Substitutions in a minibinder against a bacterial NUDIX protein

The target was a bacterial NUDIX domain-containing protein.

Target sequence: MECKEHLGVYGVNIFNDKLLCIKKTQGPYQYRYDLPGGSQKIGEGLIKTLKREILEETGYFVLEYKNSRAYDFLIFSDDFKGCIHHLAIIYDVTLDENKRKDILELVHDGKNDSEGAVWVEFSEFTLENASPLILKIKDEFYNTENLLETKIYEKWNINKN

Starting sequence of the 63-residue binder: SKEARVRELIREALDMPENPKLDQRAEALARKAYRLMDEGEDLDPVIAELEQVLADYEEEAAQ

Predicted structure:
């Protein structure tokens, strides 16, 4: 069986016990909460990737980053052949909170990047509404056992809406 | 607006190829710019510095 590998760099920001999330619109995690982040450009370092992707997806500027760690996931689904092997490099980040105020003042029509960013209580996350990354961070938050083991989803269901 | 210009310049710098020296300069300027925006201070000097950093990125990329 062939697995398609995907490596991404993601940020974790927790404010008042809520996790900063984006809502995915495409891919195996579509219509689920996910961590802000994404793939490196060719030749791009991890930190520049982290800052670029978070600014693009959330409008927030990353001020600090720490506690780097890696998790991986094997995703199997009736919705596609083979598997997805998702590797995630994750940082805890602090953000420029004043940007949040500026985004609200600029919102006046249509979509903007900040509309995809939302703070969600950990208790709201379920298998149906959250990506494997979000569920892993939920496990971190509650100090779940076997945190470092590869997480396997044998029957992942891709949301249709 | 000058705030919109600052945000655009920072986004452009983050899109440039990895360059440790210029990335460090851009980071310092970005932090300064966000602080000045929070304080309601004049943004013209940091805009000029960000424009210069982008020009330096483009010059090195042209090699």
């Amino acid at each position: 069986m062939e697995c398609k590998e995907h490596l991404g760099v993601y940020g974790v920001n927790i404010f008042n016990d809520k996790l900063l999330c984006i809502k995915k619109t495409q891919g195996p995690y579509q219509y689920r909460y996910d961590l802000p982040g994404g793939s490196q450009k060719i030749g791009e370092g991890l930190i520049k990737t982290l800052k670029r992707e978070i600014l693009e997806e959330t409008g927030y500027f990353v001020l600090e980053y720490k506690n780097s760690r890696a998790y991986d996931f094997l995703i199997f689904s009736d919705d596609f052949k083979g598997c997805i092997h998702h590797l995630a490099i994750i940082y805890d980040v602090t953000l420029d909170e004043n940007k949040r105020k500026d985004i609200l003042e600029l919102v006046h029509d249509g979509k903007n990047d900040s509309e995809g960013a939302v703070w969600v209580e950990f208790s709201e996350f379920t298998l149906e509404n959250a990506s494997p990354l979000i569920l892993k961070i939920k496990d971190e938050f509650y100090n779940t056992e076997n945190l470092l083991e590869t997480k396997i989803y044998e029957k992942w269901n891709i949301n249709k809406n | 607006s000058k705030e919109a210009r600052v945000r655009e310049l920072i986004r452009e710098a983050l899109d440039m190829p990895e360059n440790p020296k210029l990335d460090q300069r851009a980071e310092a300027l970005a932090r300064k710019a966000y602080r000045l925006m929070d304080e309601g201070e004049d943004l013209d000097p940091v805009i000029a510095e960000l424009e210069q950093v982008l020009a330096d990125y483009e010059e090195e990329a042209a090699q």

Every structure and outcome here reflects a computed view of the interface, not a laboratory measurement.

The first variant put histidine in place of the binder's Leu14 and glutamate in place of Asp15, changes predicted to leave the target held far more weakly than by the starting design, the initial baseline. Both residues lay in the first helix. Leu14 had rested against the target's Lys51 and Arg52, whose long side chains offer nonpolar surface beneath their charged tips, while Asp15 had formed a salt bridge and a backbone hydrogen bond with the target's Lys41. The variant could not be placed reliably on the target, so neither substitution could be blamed individually.

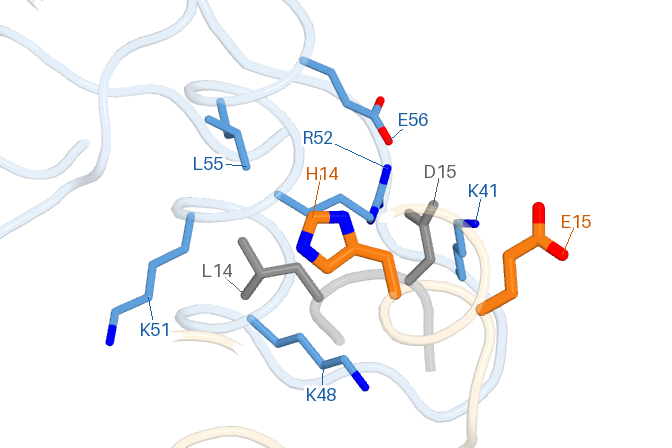
Histidine in place of Leu14 and glutamate in place of Asp15 near target Lys41, Lys51 and Arg52, with old side chains gray, new ones orange and target residues blue. Only one of the repeated predictions is pictured each time, with dashes for its possible hydrogen bonds; the text goes by what most predictions agree on, which may be fewer bonds.

Introducing valine in place of Ile10 and threonine in place of Pro17 decreased the predicted affinity. Ile10, in the first helix, had touched the target's Phe61, and Pro17, in the following loop, had made a backbone hydrogen bond to the target's Lys48. No dependable arrangement of the complex emerged. Valine may have been too short, or the loop too flexible without proline.

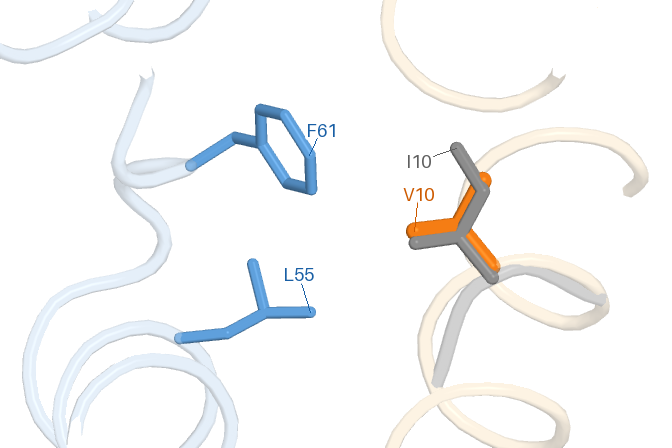
Valine in place of Ile10, laid onto the earlier design's pose, near target Leu55 and Phe61.

Isoleucine in place of Leu14, with tyrosine in place of Asp38, appeared highly unfavorable to binding in the prediction. Asp38, in the second helix, had lain against the target's Asn98 and hydrogen-bonded to it, a role that a bulky ring might fill poorly. Isoleucine preserved the nonpolar character of Leu14 but branches closer to the backbone. The binding position became uncertain, leaving either explanation open.

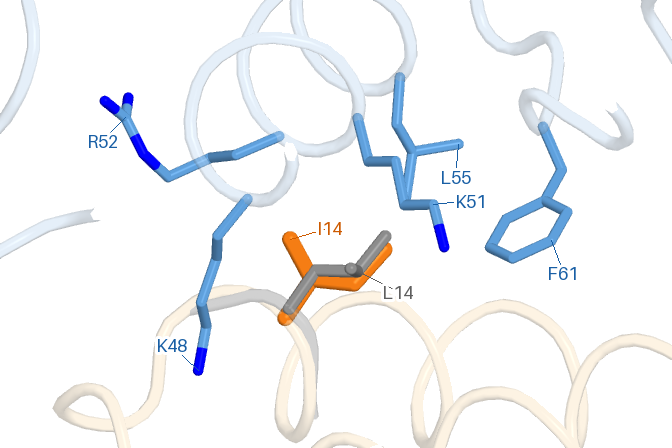
Isoleucine in place of Leu14 near target Lys51, Arg52 and Leu55.

A variant with glutamate in place of Asp15 and phenylalanine in place of Pro17 underperformed the baseline in computed binding. It had no well-defined position on the target. Glutamate kept the charge suited to the target's Lys41 but lengthened the side chain, and phenylalanine removed the proline ring that may have shaped the backbone for bonding to the target's Lys48.

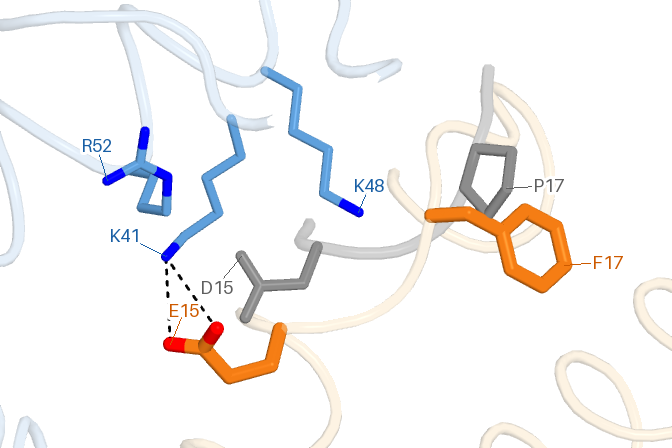
Glutamate in place of Asp15 and phenylalanine in place of Pro17 near target Lys41, Lys48 and Arg52.

Grafting on glutamate in place of both Arg5 and Lys21 left the modelled grip on the target about the same. These positions, in the first and second helices respectively, made no persistent contact with the target before or after, which probably explained why reversing both charges mattered so little. The baseline was retained.

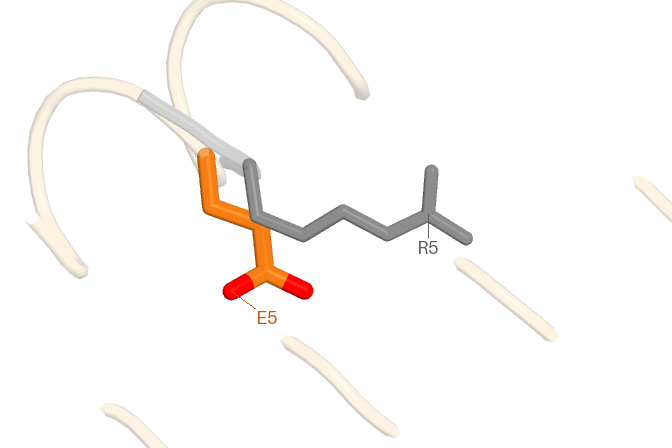
Glutamate in place of Arg5, with no target residue close enough to be drawn.

With tyrosine in place of Arg31 and arginine in place of Tyr34, the target was expected to be held much more weakly. In the second helix, Arg31 had leaned on the target's Leu63 and hydrogen-bonded to its backbone, while Tyr34 had nestled against the target's Phe61, Asp96 and Lys99. The exchange gave no trustworthy complex, suggesting that the long hydrogen-bond donor and the aromatic ring were not interchangeable.

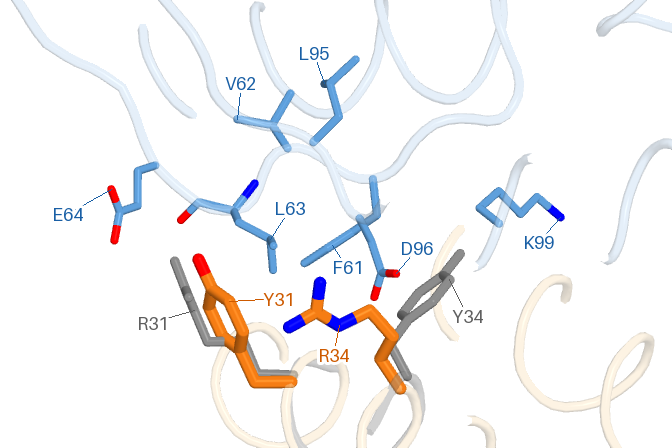
Tyrosine in place of Arg31 and arginine in place of Tyr34, laid onto the earlier design's pose, near target Phe61, Leu63, Asp96 and Lys99.

Introducing leucine in place of Pro17 and proline in place of Arg31 sharply decreased the predicted affinity. The binder's placement was again unresolved. Besides altering the loop beside the target's Lys48, the pair removed the arginine that had engaged the target's Leu63. Proline lacks a backbone amide hydrogen and may also have distorted the second helix.

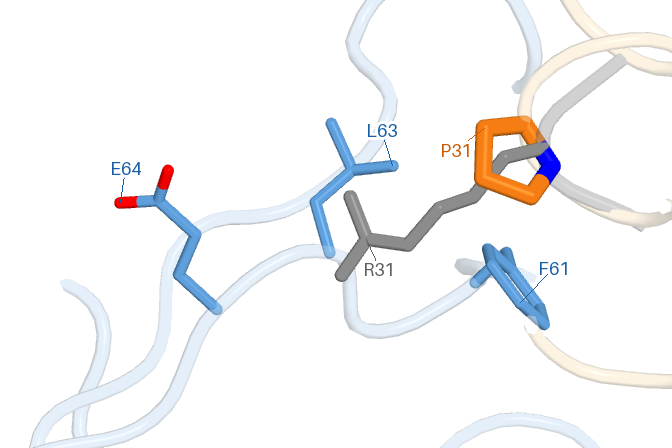
Proline in place of Arg31, laid onto the earlier design's pose, near target Phe61, Leu63 and Glu64.

Aspartate in place of Glu3, together with lysine in place of Arg7, seemed unfavorable to modelled binding. In the first helix, Asp3 avoided the like-charge approach of Glu3 to the target's Asp102. Lys7 kept arginine's salt bridge to Asp102, no longer approached the target's positive Lys99, and touched its Leu106. The binder shifted, however: Arg31 gained contacts with the target's Phe61 and Asp96, and Tyr34 with its Arg100, but Ile10 left Phe61 and Leu14 left Lys51 and Arg52. The lost packing apparently outweighed the gains.

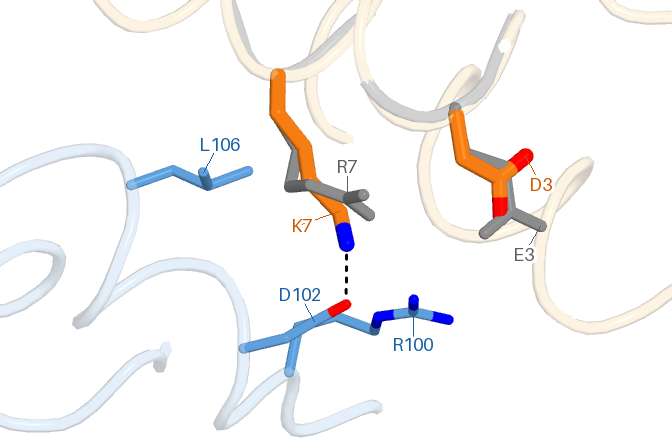
Aspartate in place of Glu3 and lysine in place of Arg7, with the old binder laid onto the new pose, near target Arg100, Asp102 and Leu106.

The variant with valine in place of Ala13 and asparagine in place of Leu14 fell far below the baseline in predicted binding. Ala13, in the first helix, had only grazed the target's Lys48. No reliable complex was obtained, but valine could have crowded that spot, and polar asparagine seemed a poor substitute for leucine along the target's Lys51 and Arg52.

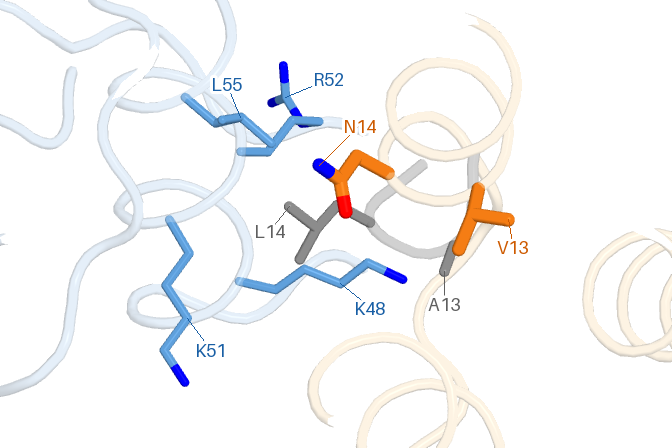
Valine in place of Ala13 and asparagine in place of Leu14 near target Lys48, Lys51, Arg52 and Leu55.

Grafting on asparagine in place of Arg7 and aspartate in place of Glu27 greatly improved the computed grip. Asn7 gave up the salt bridge to the target's Asp102, escaped the like charge of its Lys99, and lightly brushed its Ile103 and Leu106. Asp27, in the second helix, kept the salt bridge to the target's Lys51 with a shorter side chain. A small neutral residue at position 7 may have seated better than either arginine or lysine, although the two substitutions were not tested separately. Both were carried into the new baseline.

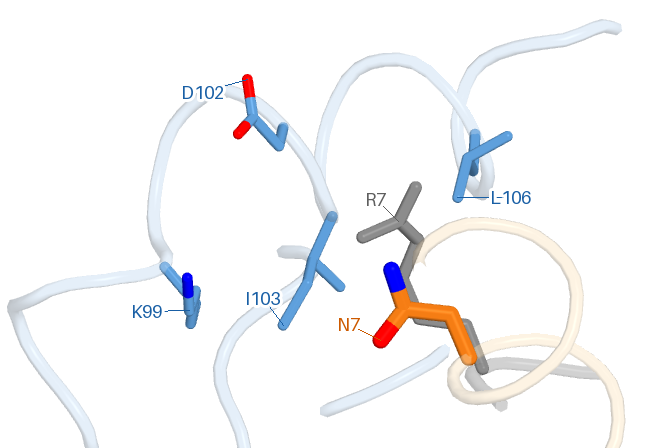
Asparagine in place of Arg7 near target Lys99, Asp102, Ile103 and Leu106.

With glutamine in place of Leu14 and aspartate in place of Met37, the target was predicted to be held more weakly. In the new baseline, Leu14 touched the target's Lys51, Arg52 and Leu55, whereas Gln14 kept Arg52 and Leu55 but lost Lys51. Asp37, in the second helix, traded methionine's packing against the target's Lys99 for a salt bridge. That exposed ion pair may not have repaid the loss of nonpolar contact.

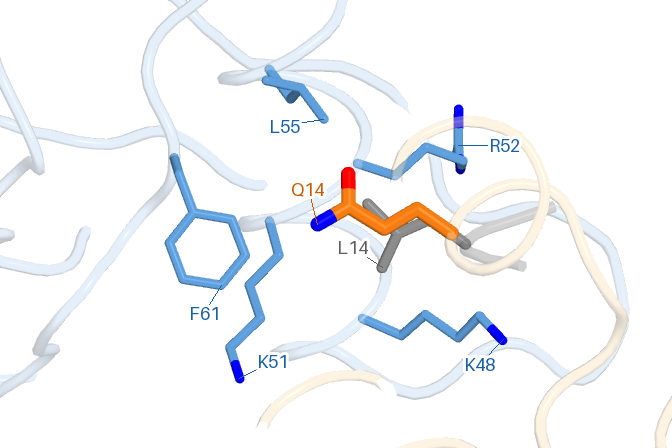
Glutamine in place of Leu14 near target Lys51, Arg52 and Leu55.

Introducing alanine in place of Leu14 and glutamate in place of Asp23 greatly lowered the expected affinity. Asp23, in the second helix, had both packed against and formed a salt bridge with the target's Lys48. The variant found no convincing position. Alanine was probably too small to cover the target surface beneath leucine, and the longer glutamate may have fitted Lys48 less well.

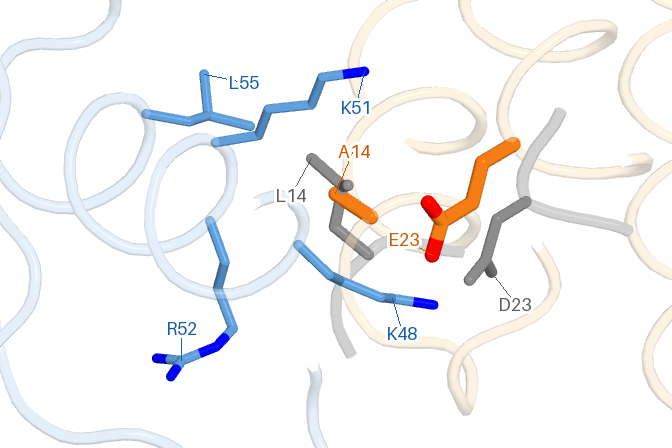
Alanine in place of Leu14 and glutamate in place of Asp23 near target Lys48, Lys51, Arg52 and Leu55.

Phenylalanine in place of both Glu18 and Tyr57 appeared strongly unfavorable to predicted binding. Glu18, in the loop, had hydrogen-bonded to the backbone of the target's Gly45. Phe18, whose side chain cannot form that bond, only skimmed the target's Gly43, Glu44, Gly45 and Lys48. Position 57, in the third helix, made the same faint contact with Lys48 either way, so the lost hydrogen bond was the likelier cause.

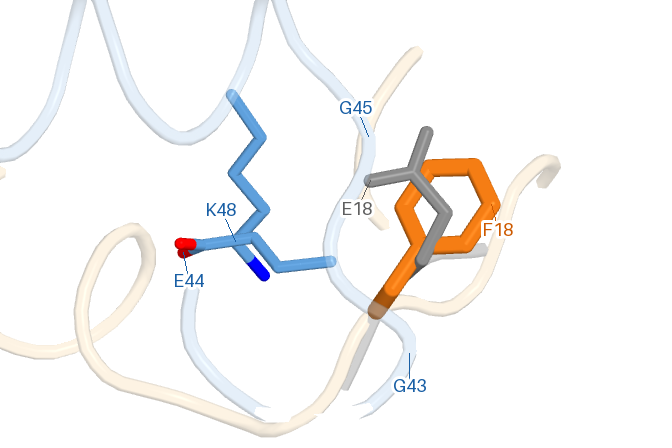
Phenylalanine in place of Glu18 near target Gly43, Glu44, Gly45 and Lys48.

A variant carrying arginine in place of Leu14 and lysine in place of Asp38 substantially underperformed the baseline in modelled binding. Its position on the target was uncertain. Arginine plausibly brought positive charge toward the target's Lys51 and Arg52. Lysine would have relieved the like-charge pairing of Asp38 with the target's Asp96, but at the risk of the hydrogen bond to its Asn98.

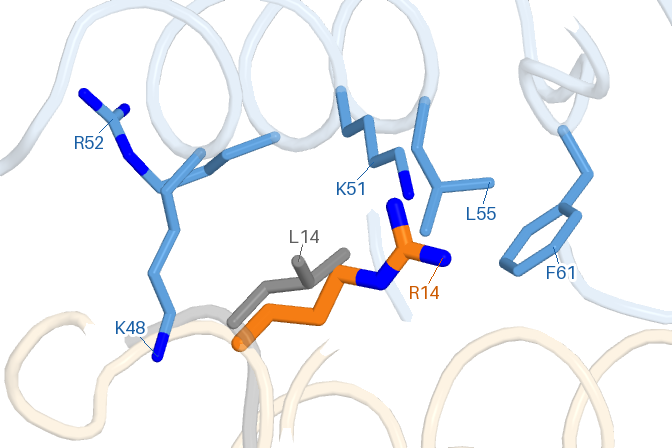
Arginine in place of Leu14 near target Lys48, Lys51, Arg52 and Leu55.

Grafting on phenylalanine in place of Leu14 and asparagine in place of Met16 greatly loosened the predicted grip. Asn16, in the loop, preserved the backbone hydrogen bond to the target's Lys48. Phe14 kept the target's Lys51 and reached its Phe61, but lost Arg52 and Leu55. Elsewhere, Ile10 parted from Phe61, Asp15 lost its backbone bond to the target's Lys41, and Arg31 lost a salt bridge to its Glu64. These losses suggested that position 14 needed leucine's shape as well as its nonpolar character.

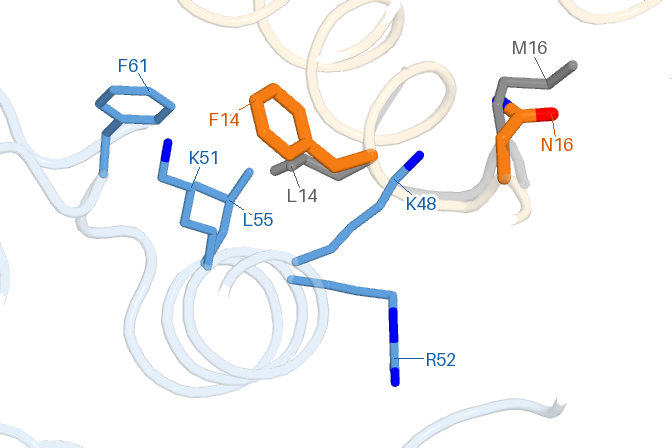
Phenylalanine in place of Leu14 and asparagine in place of Met16 near target Lys48, Lys51, Arg52, Leu55 and Phe61.

With leucine in place of Arg11 and serine in place of Ala13, the target was predicted to be held far more tightly. Arg11, in the first helix, had scarcely reached the target's Leu55, whereas Leu11 settled against Leu55, Ile103, Leu106 and Val107, a hydrophobic patch well suited to it. Ser13 only grazed the target's Lys48, losing a backbone hydrogen bond that Ala13 had made in the baseline. Arg31 gained contact with the target's Phe61, and Tyr34 and Asp38 engaged its Arg100, the latter through a salt bridge. Meanwhile Ile10 left Phe61, Leu14 left Leu55, and Asp15 lost its backbone bond to Lys41. Covering the patch seemed the likeliest source of the gain, and both substitutions entered the baseline.

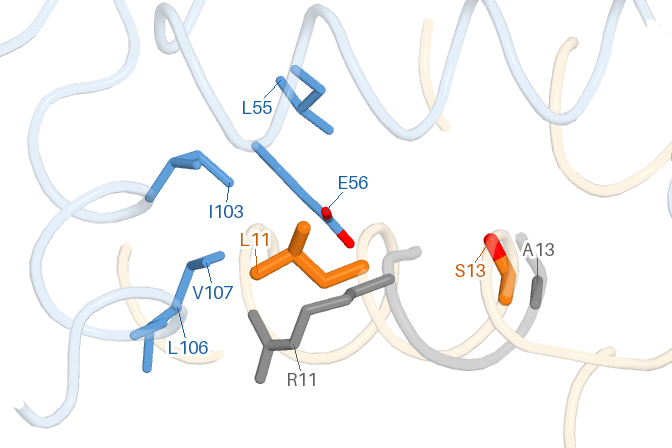
Leucine in place of Arg11 and serine in place of Ala13 near target Leu55, Ile103, Leu106 and Val107.

Introducing glutamate in place of Ala4 and arginine in place of Leu11 sharply decreased the computed affinity. Ala4, in the first helix, had made a backbone hydrogen bond to the target's Asp102, but neither Glu4 nor Arg11 kept any stable contact. Like-charge approaches of Glu3 to Asp102 and of Asp38 to the target's Asp96 also disappeared, without rescuing the variant. The outcome supported a role for Leu11 on the hydrophobic patch, although repulsion between Glu4 and Asp102 may have contributed.

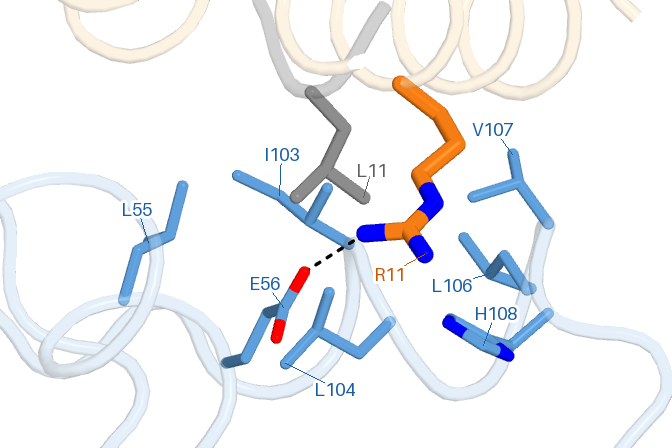
Arginine in place of Leu11 near target Leu55, Ile103, Leu106 and Val107.

The best design overall therefore carried Asn7, Leu11, Ser13 and Asp27. It had a confidently modelled interface and was predicted to bind far better than the starting design.

Final sequence: SKEARVNELILESLDMPENPKLDQRADALARKAYRLMDEGEDLDPVIAELEQVLADYEEEAAQ

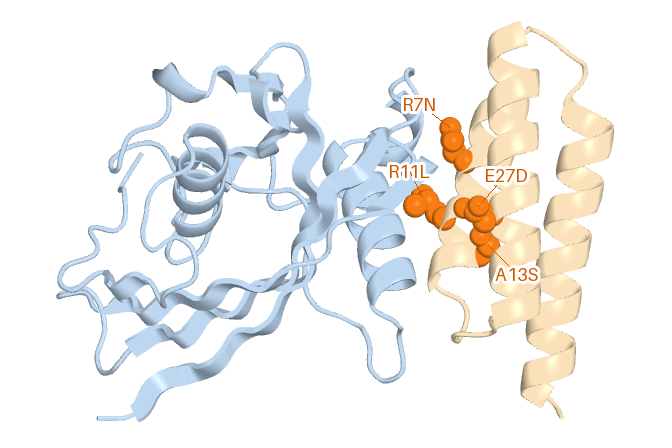
The final complex, with the target pale blue, the binder pale orange and side chains that differ from the start shown as orange spheres.

Taken together, the predictions favored a binder with leucine at position 11, covering the target's Leu55, Ile103, Leu106 and Val107, and leucine at position 14, lying along its Lys51 and Arg52. Small residues suited positions 4 and 7 beside the target's Asp102, with neutral asparagine at 7. Acidic side chains at 15, 23 and 27 met the target's Lys41, Lys48 and Lys51, respectively, while the loop bonded to Lys48 through the backbone of Met16 and Pro17 and to Gly45 through Glu18. In the second helix, Ala30, Arg31 and Tyr34 gathered around the target's Phe61, Arg31 also held its Leu63 backbone, and Asp38 paired with its Asn98 and Arg100.

The predictions disfavored every variant that replaced Leu14, Pro17, Arg31 or Asp38, as well as those that returned arginine to position 11, removed the hydrogen-bonding side chain at 18 or lengthened Asp15 or Asp23. Because substitutions always came in pairs, these preferences for individual positions remained inferences.